User: Which surface of the ParE-like toxin domain-containing protein from Cyanobacteriota does this nanobody cover?

Target: MKSFATADFWKAYAELSPEIKEQAQKAYQLWQENSLHPSLHFKKVGKNLWSARISGGYRALALKSGDDYYWIWIGNHDEYESFLN

Starting nanobody: QVQLVETGGGLVQPGGSLRLSCTASGYTSDDHEDNWVRQAPGKGLEWLSGISWDGSTIYYVDSVKGRFTISRDNAKNTLYLQMNSLQPDDTAVYFCARLVFLSRFGIEAYWGQGTQVTVSS

Model: It covers a largely hydrophobic patch formed by the target's strand residues Phe4, Leu49, Leu63 and Tyr70, with Ala7, Trp10 and Phe83 on helices and Lys2 and Thr6 in loops. All structures and binding outcomes here come from computation, not experiment. Numbering is sequential along each chain and follows no antibody scheme.

User: In the binder's CDR3, Ile107 lies against target Leu63 and Tyr70, and its backbone hydrogen-bonds to Ser65. What does Ile107→Leu do?

Model: Predicted binding is improved, and this variant becomes the template, the design on which further replacements are made. Leucine keeps the same partners and the backbone bond, so the contacts alone do not explain the gain. Its branch point, farther from the backbone, may fit more comfortably.

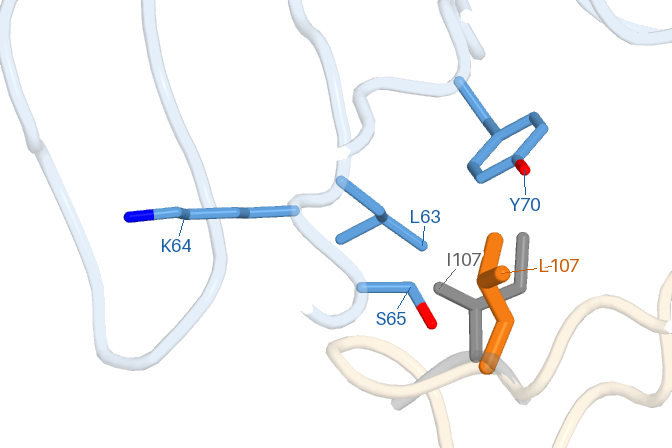
Ile107→Leu, with the old side chain in gray, the new one in orange, and target Leu63, Lys64, Ser65 and Tyr70 in blue. These views use one predicted model apiece and draw its polar contacts as dashes; the text goes by what most predictions agree on, which may be fewer bonds.

User: Nearby, binder Ala109 rests on target Tyr70. How does Ala109→Asp fare?

Model: It ranks far lower, so the template keeps alanine. No reliable bound structure emerges. One possibility is that, in this template, a carboxylate cannot make up for shedding water near the target's acidic Asp68.

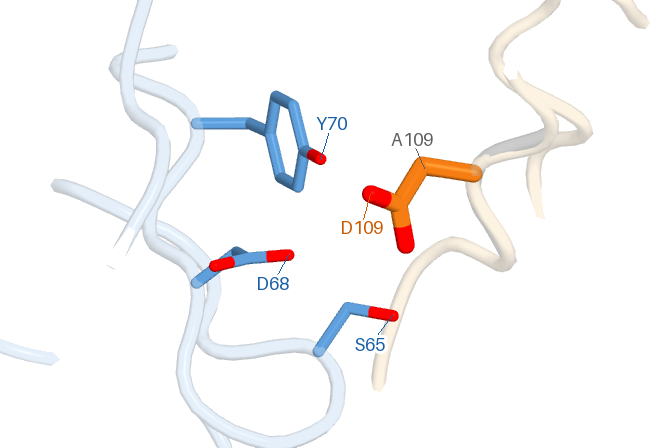
Ala109→Asp, laid onto the template's pose, with target Ser65, Asp68 and Tyr70.

User: Thr57 in CDR2 only grazes target Ala7. What about Thr57→Lys?

Model: Predicted binding is essentially unchanged, and the replacement is not carried forward. Lysine leans on Ala7 and forms a salt bridge with target Asp8. The cost of desolvating the charges and restraining a flexible side chain may cancel the attraction.

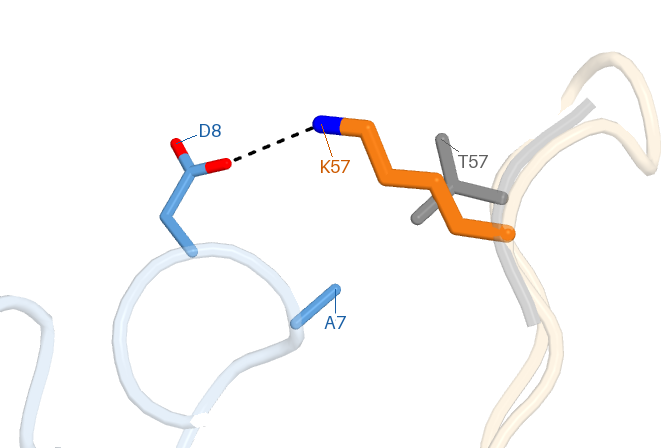
Thr57→Lys beside target Ala7 and Asp8.

User: Glu33 in CDR1 contacts target Thr6 and Ala7 and hydrogen-bonds to the Ala7 backbone. What happens with Glu33→Ser?

Model: The predicted effect is strongly negative, and the binder has no dependable placement. Serine can form hydrogen bonds, but is probably too short to reach the same backbone group.

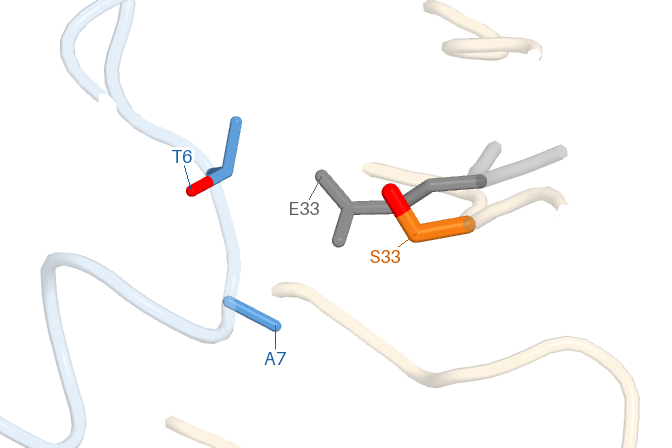
Glu33→Ser with target Thr6 and Ala7.

User: And Glu33→Leu, against the same target residues?

Model: This variant is predicted to bind much worse, so Glu33 stays. Its contacts are uncertain, but leucine offers bulk with no side-chain hydrogen-bond acceptor, which suggests that packing alone cannot stand in for glutamate.

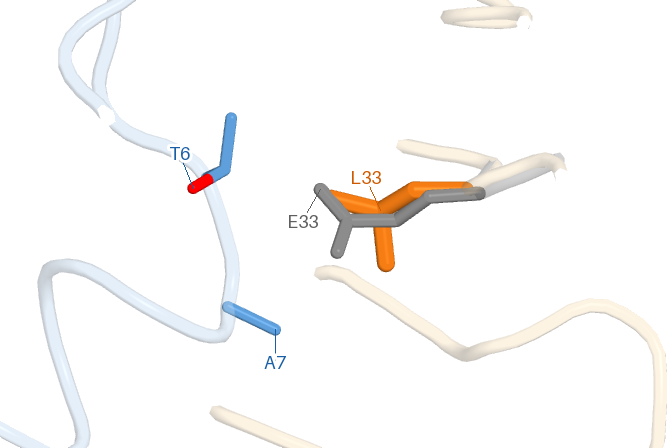
Glu33→Leu, overlaid on the template's pose, near target Thr6 and Ala7.

User: Binder Asn35 touches target Phe4, while Tyr59 in CDR2 covers target Ala7 and Trp10. How does Asn35→Thr/Tyr59→Asn compare?

Model: It ranks far below the template and yields no trustworthy arrangement. Losing the ring beside Trp10 could matter, as could a branched threonine beside Phe4; the two effects cannot be separated.

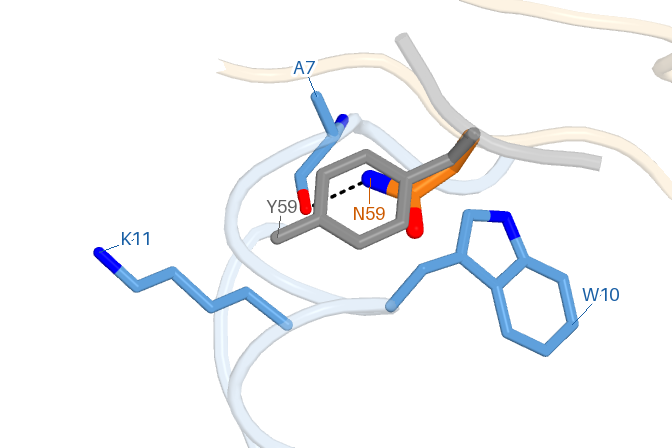
Tyr59→Asn with target Ala7, Trp10 and Lys11.

User: Asn35→Leu/Phe105→Ser changes that same neighbor of Phe4, plus a CDR3 ring lying on target Leu49 and Leu63. What is the result?

Model: Predicted binding is reduced, and neither replacement is kept. The bound geometry is unresolved. Serine would plausibly leave the two target leucines uncovered, although leucine at binder position 35 may also contribute.

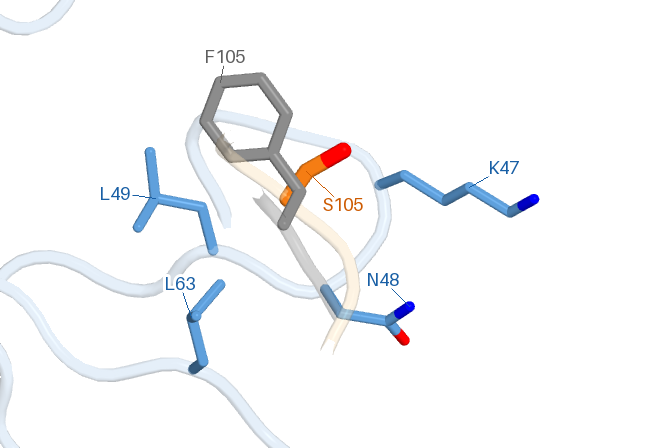
Phe105→Ser among target Lys47, Asn48, Leu49 and Leu63.

User: Binder Glu33 and Arg104 hydrogen-bond to the target backbone at Ala7 and Phe83, respectively. What does Glu33→Lys/Arg104→Ser do?

Model: The pair is predicted to be severely damaging, with no credible complex to inspect. Lysine reverses the charge and cannot accept glutamate's hydrogen bond, while serine lacks arginine's reach, so both links may be lost.

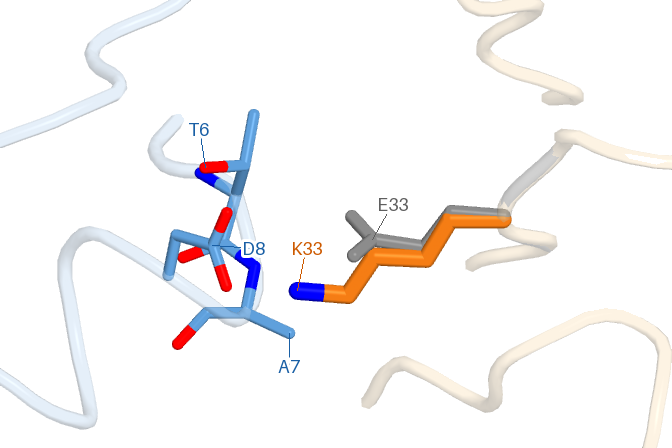
Glu33→Lys, placed on the template's pose, with target Thr6, Ala7 and Asp8.

User: What about Tyr59→Trp/Ala109→Met, where the tyrosine meets target Ala7 and Trp10 and the alanine meets Tyr70?

Model: Predicted binding is greatly reduced, and the template stands. The new side chains cannot be located with confidence. Both are larger than those they replace, so crowding at either site is a reasonable guess.

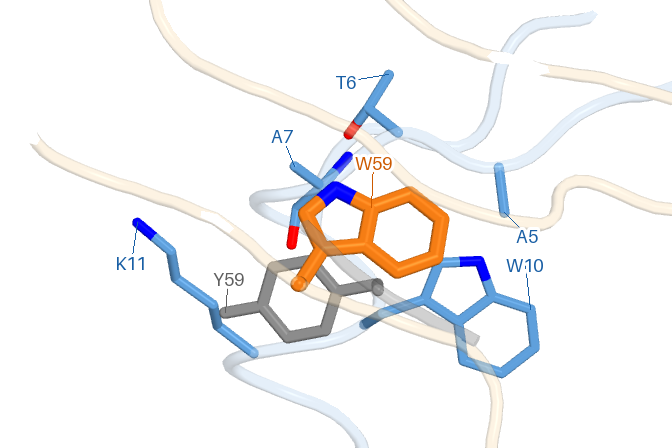
Tyr59→Trp with target Ala5, Thr6, Ala7, Trp10 and Lys11.

User: In CDR3, Leu99 spans target Phe4 and Tyr70, and Phe105 covers target Leu49 and Leu63. How does Leu99→Ile/Phe105→Asn rank?

Model: Much lower, and without a settled binding mode. As before, a polar residue at position 105 accompanies a loss, consistent with a need for hydrophobic cover there. Isoleucine's different shape could equally disturb the fit against the target's two rings.

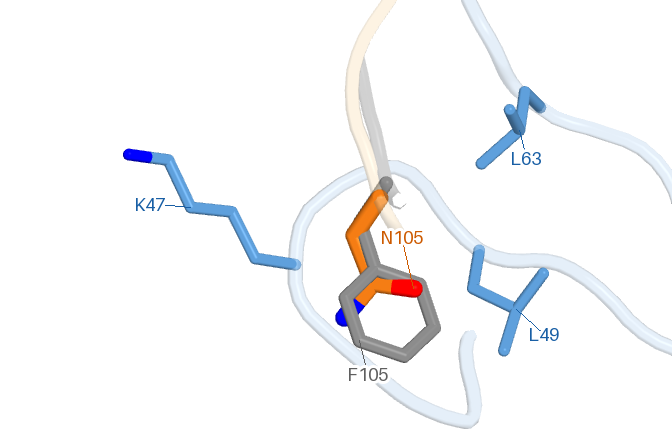
Phe105→Asn near target Lys47, Leu49 and Leu63.

User: Gly106 in CDR3 makes only glancing contact with target Leu63. What follows from Gly106→Asn?

Model: The predicted effect is positive, and Asn106 joins Leu107 in the template. The asparagine just brushes target Asn48 and Leu63, but binder Phe105 now reaches target Ile72. The benefit may be indirect, with a less flexible loop seating the neighboring ring better.

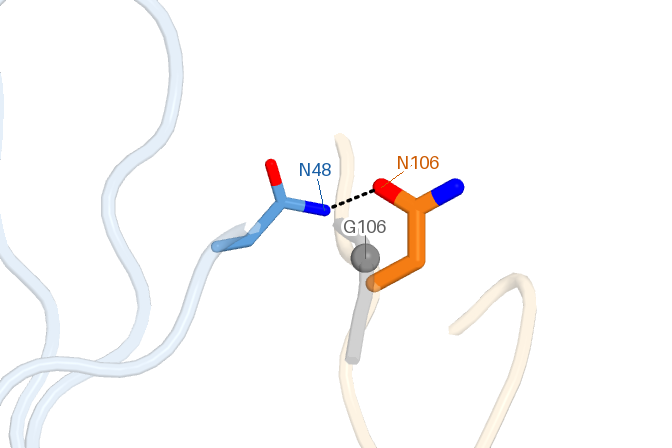
Gly106→Asn beside target Asn48.

User: Binder Tyr59 still lies on target Ala7 and Trp10, and binder Ala109 on Tyr70. What does Tyr59→Pro/Ala109→Asp give?

Model: This variant is predicted to bind far better and becomes the template. Pro59 has no persistent target contact, but binder Ile58 now settles against Ala7 and Trp10. Asp109 hydrogen-bonds to target Ser65 and Tyr70 and presses against Tyr70 and Asp68, despite the latter's like charge. Binder Phe101 loses contact with target Thr6.

Ala109→Asp alone ranks far lower in the earlier template, so context matters. Pro59, the already present Asn106, or both may shift the binder enough for aspartate to form its hydrogen bonds. Neither new replacement can be given the credit alone.

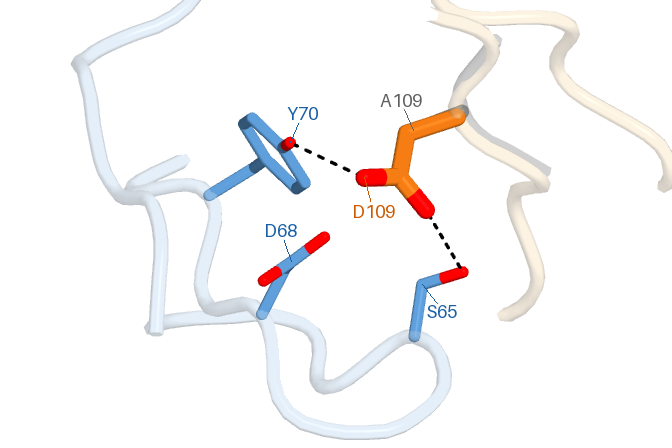
Ala109→Asp with target Ser65, Asp68 and Tyr70.

User: Leu107→Ile/Asp109→Lys alters that aspartate and the leucine against target Leu63 and Tyr70. How does it fare?

Model: It ranks far below the new template, with no reliable docking geometry. Lysine might seem a natural partner for target Asp68, but probably cannot reproduce aspartate's short-reach hydrogen bonds. Isoleucine, already the less favored residue at 107, may add to the loss.

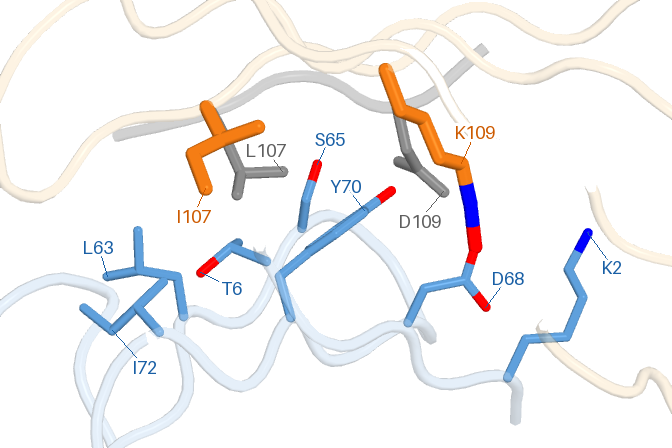
Leu107→Ile/Asp109→Lys with target Lys2, Thr6, Leu63, Ser65, Asp68, Tyr70 and Ile72.

User: Back at binder Glu33, which touches target Thr6 and bonds to the Ala7 backbone, what about Glu33→Phe?

Model: The predicted effect is sharply negative, and the complex is poorly defined. Small, aliphatic and aromatic substitutes all rank far lower here, pointing to glutamate's combination of reach and hydrogen bonding as the likely requirement.

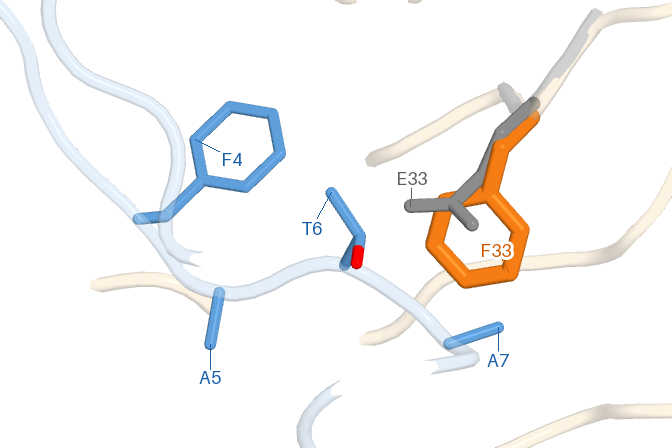
Glu33→Phe, superimposed on the template's pose, with target Phe4, Ala5, Thr6 and Ala7.

User: Binder Leu107 holds its contacts with target Leu63 and Tyr70 and its backbone bond to Ser65. What does Leu107→Gln do?

Model: It is predicted to be highly damaging, and no firm contacts can be assigned. Glutamine could in principle keep the backbone bond, so the likelier problem is a polar amide on a hydrophobic surface.

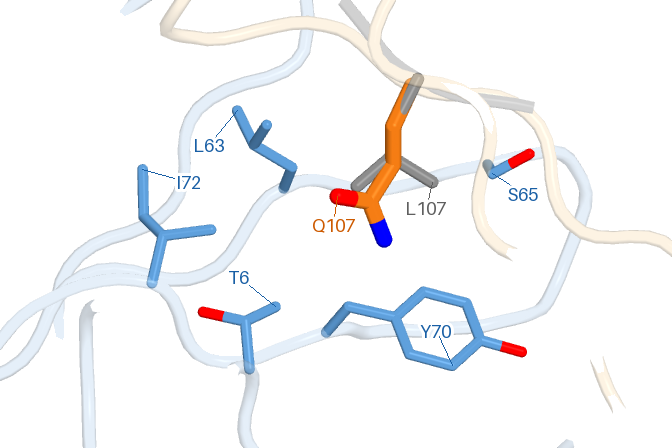
Leu107→Gln, laid onto the template's pose, with target Thr6, Leu63, Ser65, Tyr70 and Ile72.

User: Binder Asp109 bonds to target Ser65 and Tyr70 while sitting close to Asp68. How does Asp109→His compare?

Model: It is predicted to bind much worse. Histidine touches all three residues and hydrogen-bonds to Asp68 and Tyr70, and binder Phe101 regains target Thr6. These contacts do not readily explain so large a drop, though the missing bond to Ser65 or the ring's bulk may matter.

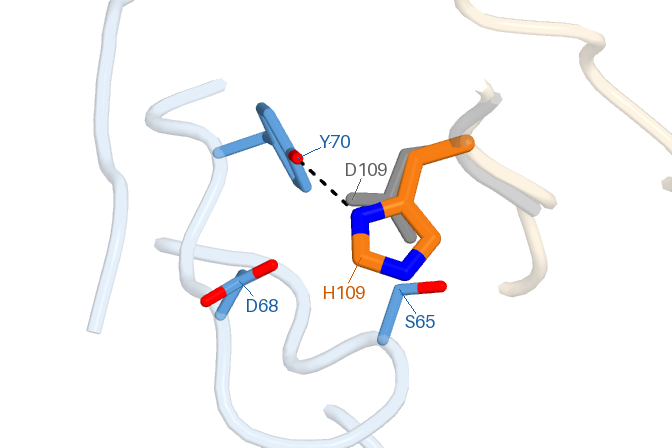
Asp109→His beside target Ser65, Asp68 and Tyr70.

User: And Asp109→Tyr, at that same site by target Ser65, Asp68 and Tyr70?

Model: Predicted binding is steeply reduced, so Asp109 remains. There is no convincing bound model, but tyrosine's hydroxyl probably lies too far out to take over aspartate's hydrogen bonds.

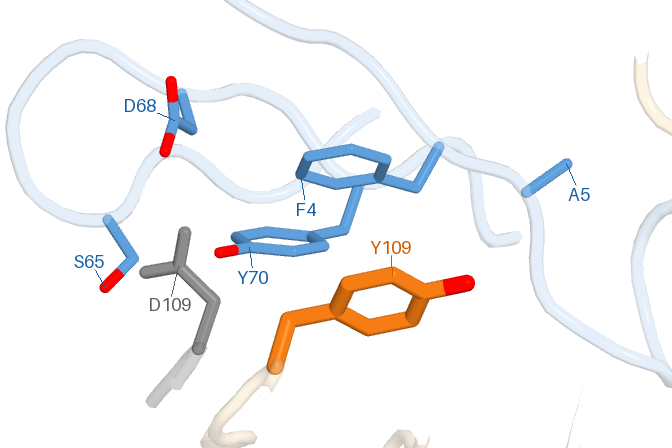
Asp109→Tyr, overlaid on the template's pose, with target Phe4, Ala5, Ser65, Asp68 and Tyr70.

User: What happens with Leu107→Tyr, where the leucine meets target Leu63 and Tyr70?

Model: This variant ranks far lower, its placement is uncertain, and the template keeps leucine. The ring may be too large. Together with isoleucine and glutamine, it suggests a site sensitive to shape as well as hydrophobicity.

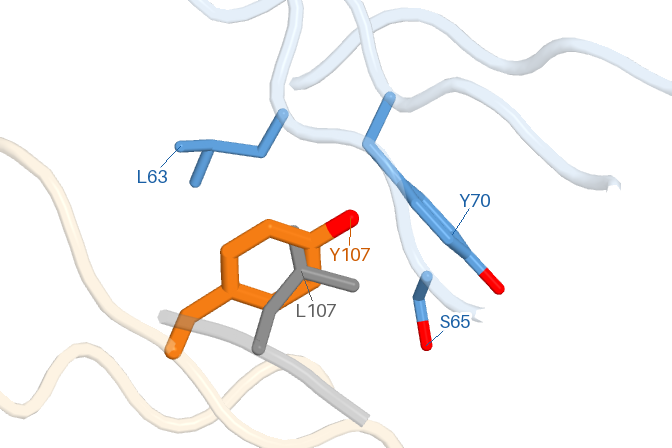
Leu107→Tyr near target Leu63, Ser65 and Tyr70.

User: Which design ranks highest overall?

Model: The one carrying Tyr59→Pro/Gly106→Asn/Ile107→Leu/Ala109→Asp. It is predicted to bind far better than the starting nanobody, and its interface is modelled with confidence.

Its sequence is: QVQLVETGGGLVQPGGSLRLSCTASGYTSDDHEDNWVRQAPGKGLEWLSGISWDGSTIPYVDSVKGRFTISRDNAKNTLYLQMNSLQPDDTAVYFCARLVFLSRFNLEDYWGQGTQVTVSS

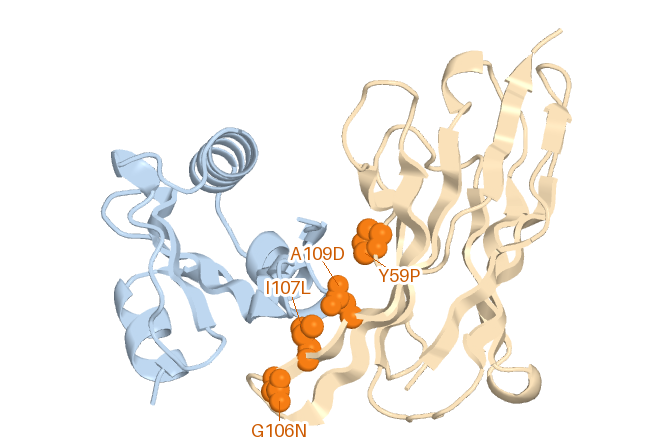
The whole final complex, with the target in pale blue, the binder in pale orange and side chains that differ from the start as orange spheres.

User: What does this target want from a binder?

Model: The predictions favor hydrophobic cover over its strands. Target Phe4 is surrounded by binder Asn35, Val37, Trp47, Ala97, Leu99 and Trp111, although no variant isolates their contributions. Leucine is the preferred residue at binder position 107, against target Leu63 and Tyr70. Binder Phe105 covers target Leu49, Leu63, Ile72 and Phe83, while binder Ile58, next to Pro59, covers target Ala7 and Trp10.

Around that patch, they favor well-placed hydrogen bonds: binder Glu33 to the target's Ala7 backbone and, with Pro59 and Asn106 present, binder Asp109 to target Ser65 and Tyr70. Asparagine is preferred to glycine at 106, and in the final model it bonds to target Asn48.

They argue against giving up Glu33, putting a polar or bulky side chain at 107, or placing a large residue at 109, even one whose charge complements target Asp68. Small polar residues at 105 also look unfavorable, though that evidence comes only from paired replacements. An added salt bridge from position 57 brings no predicted gain.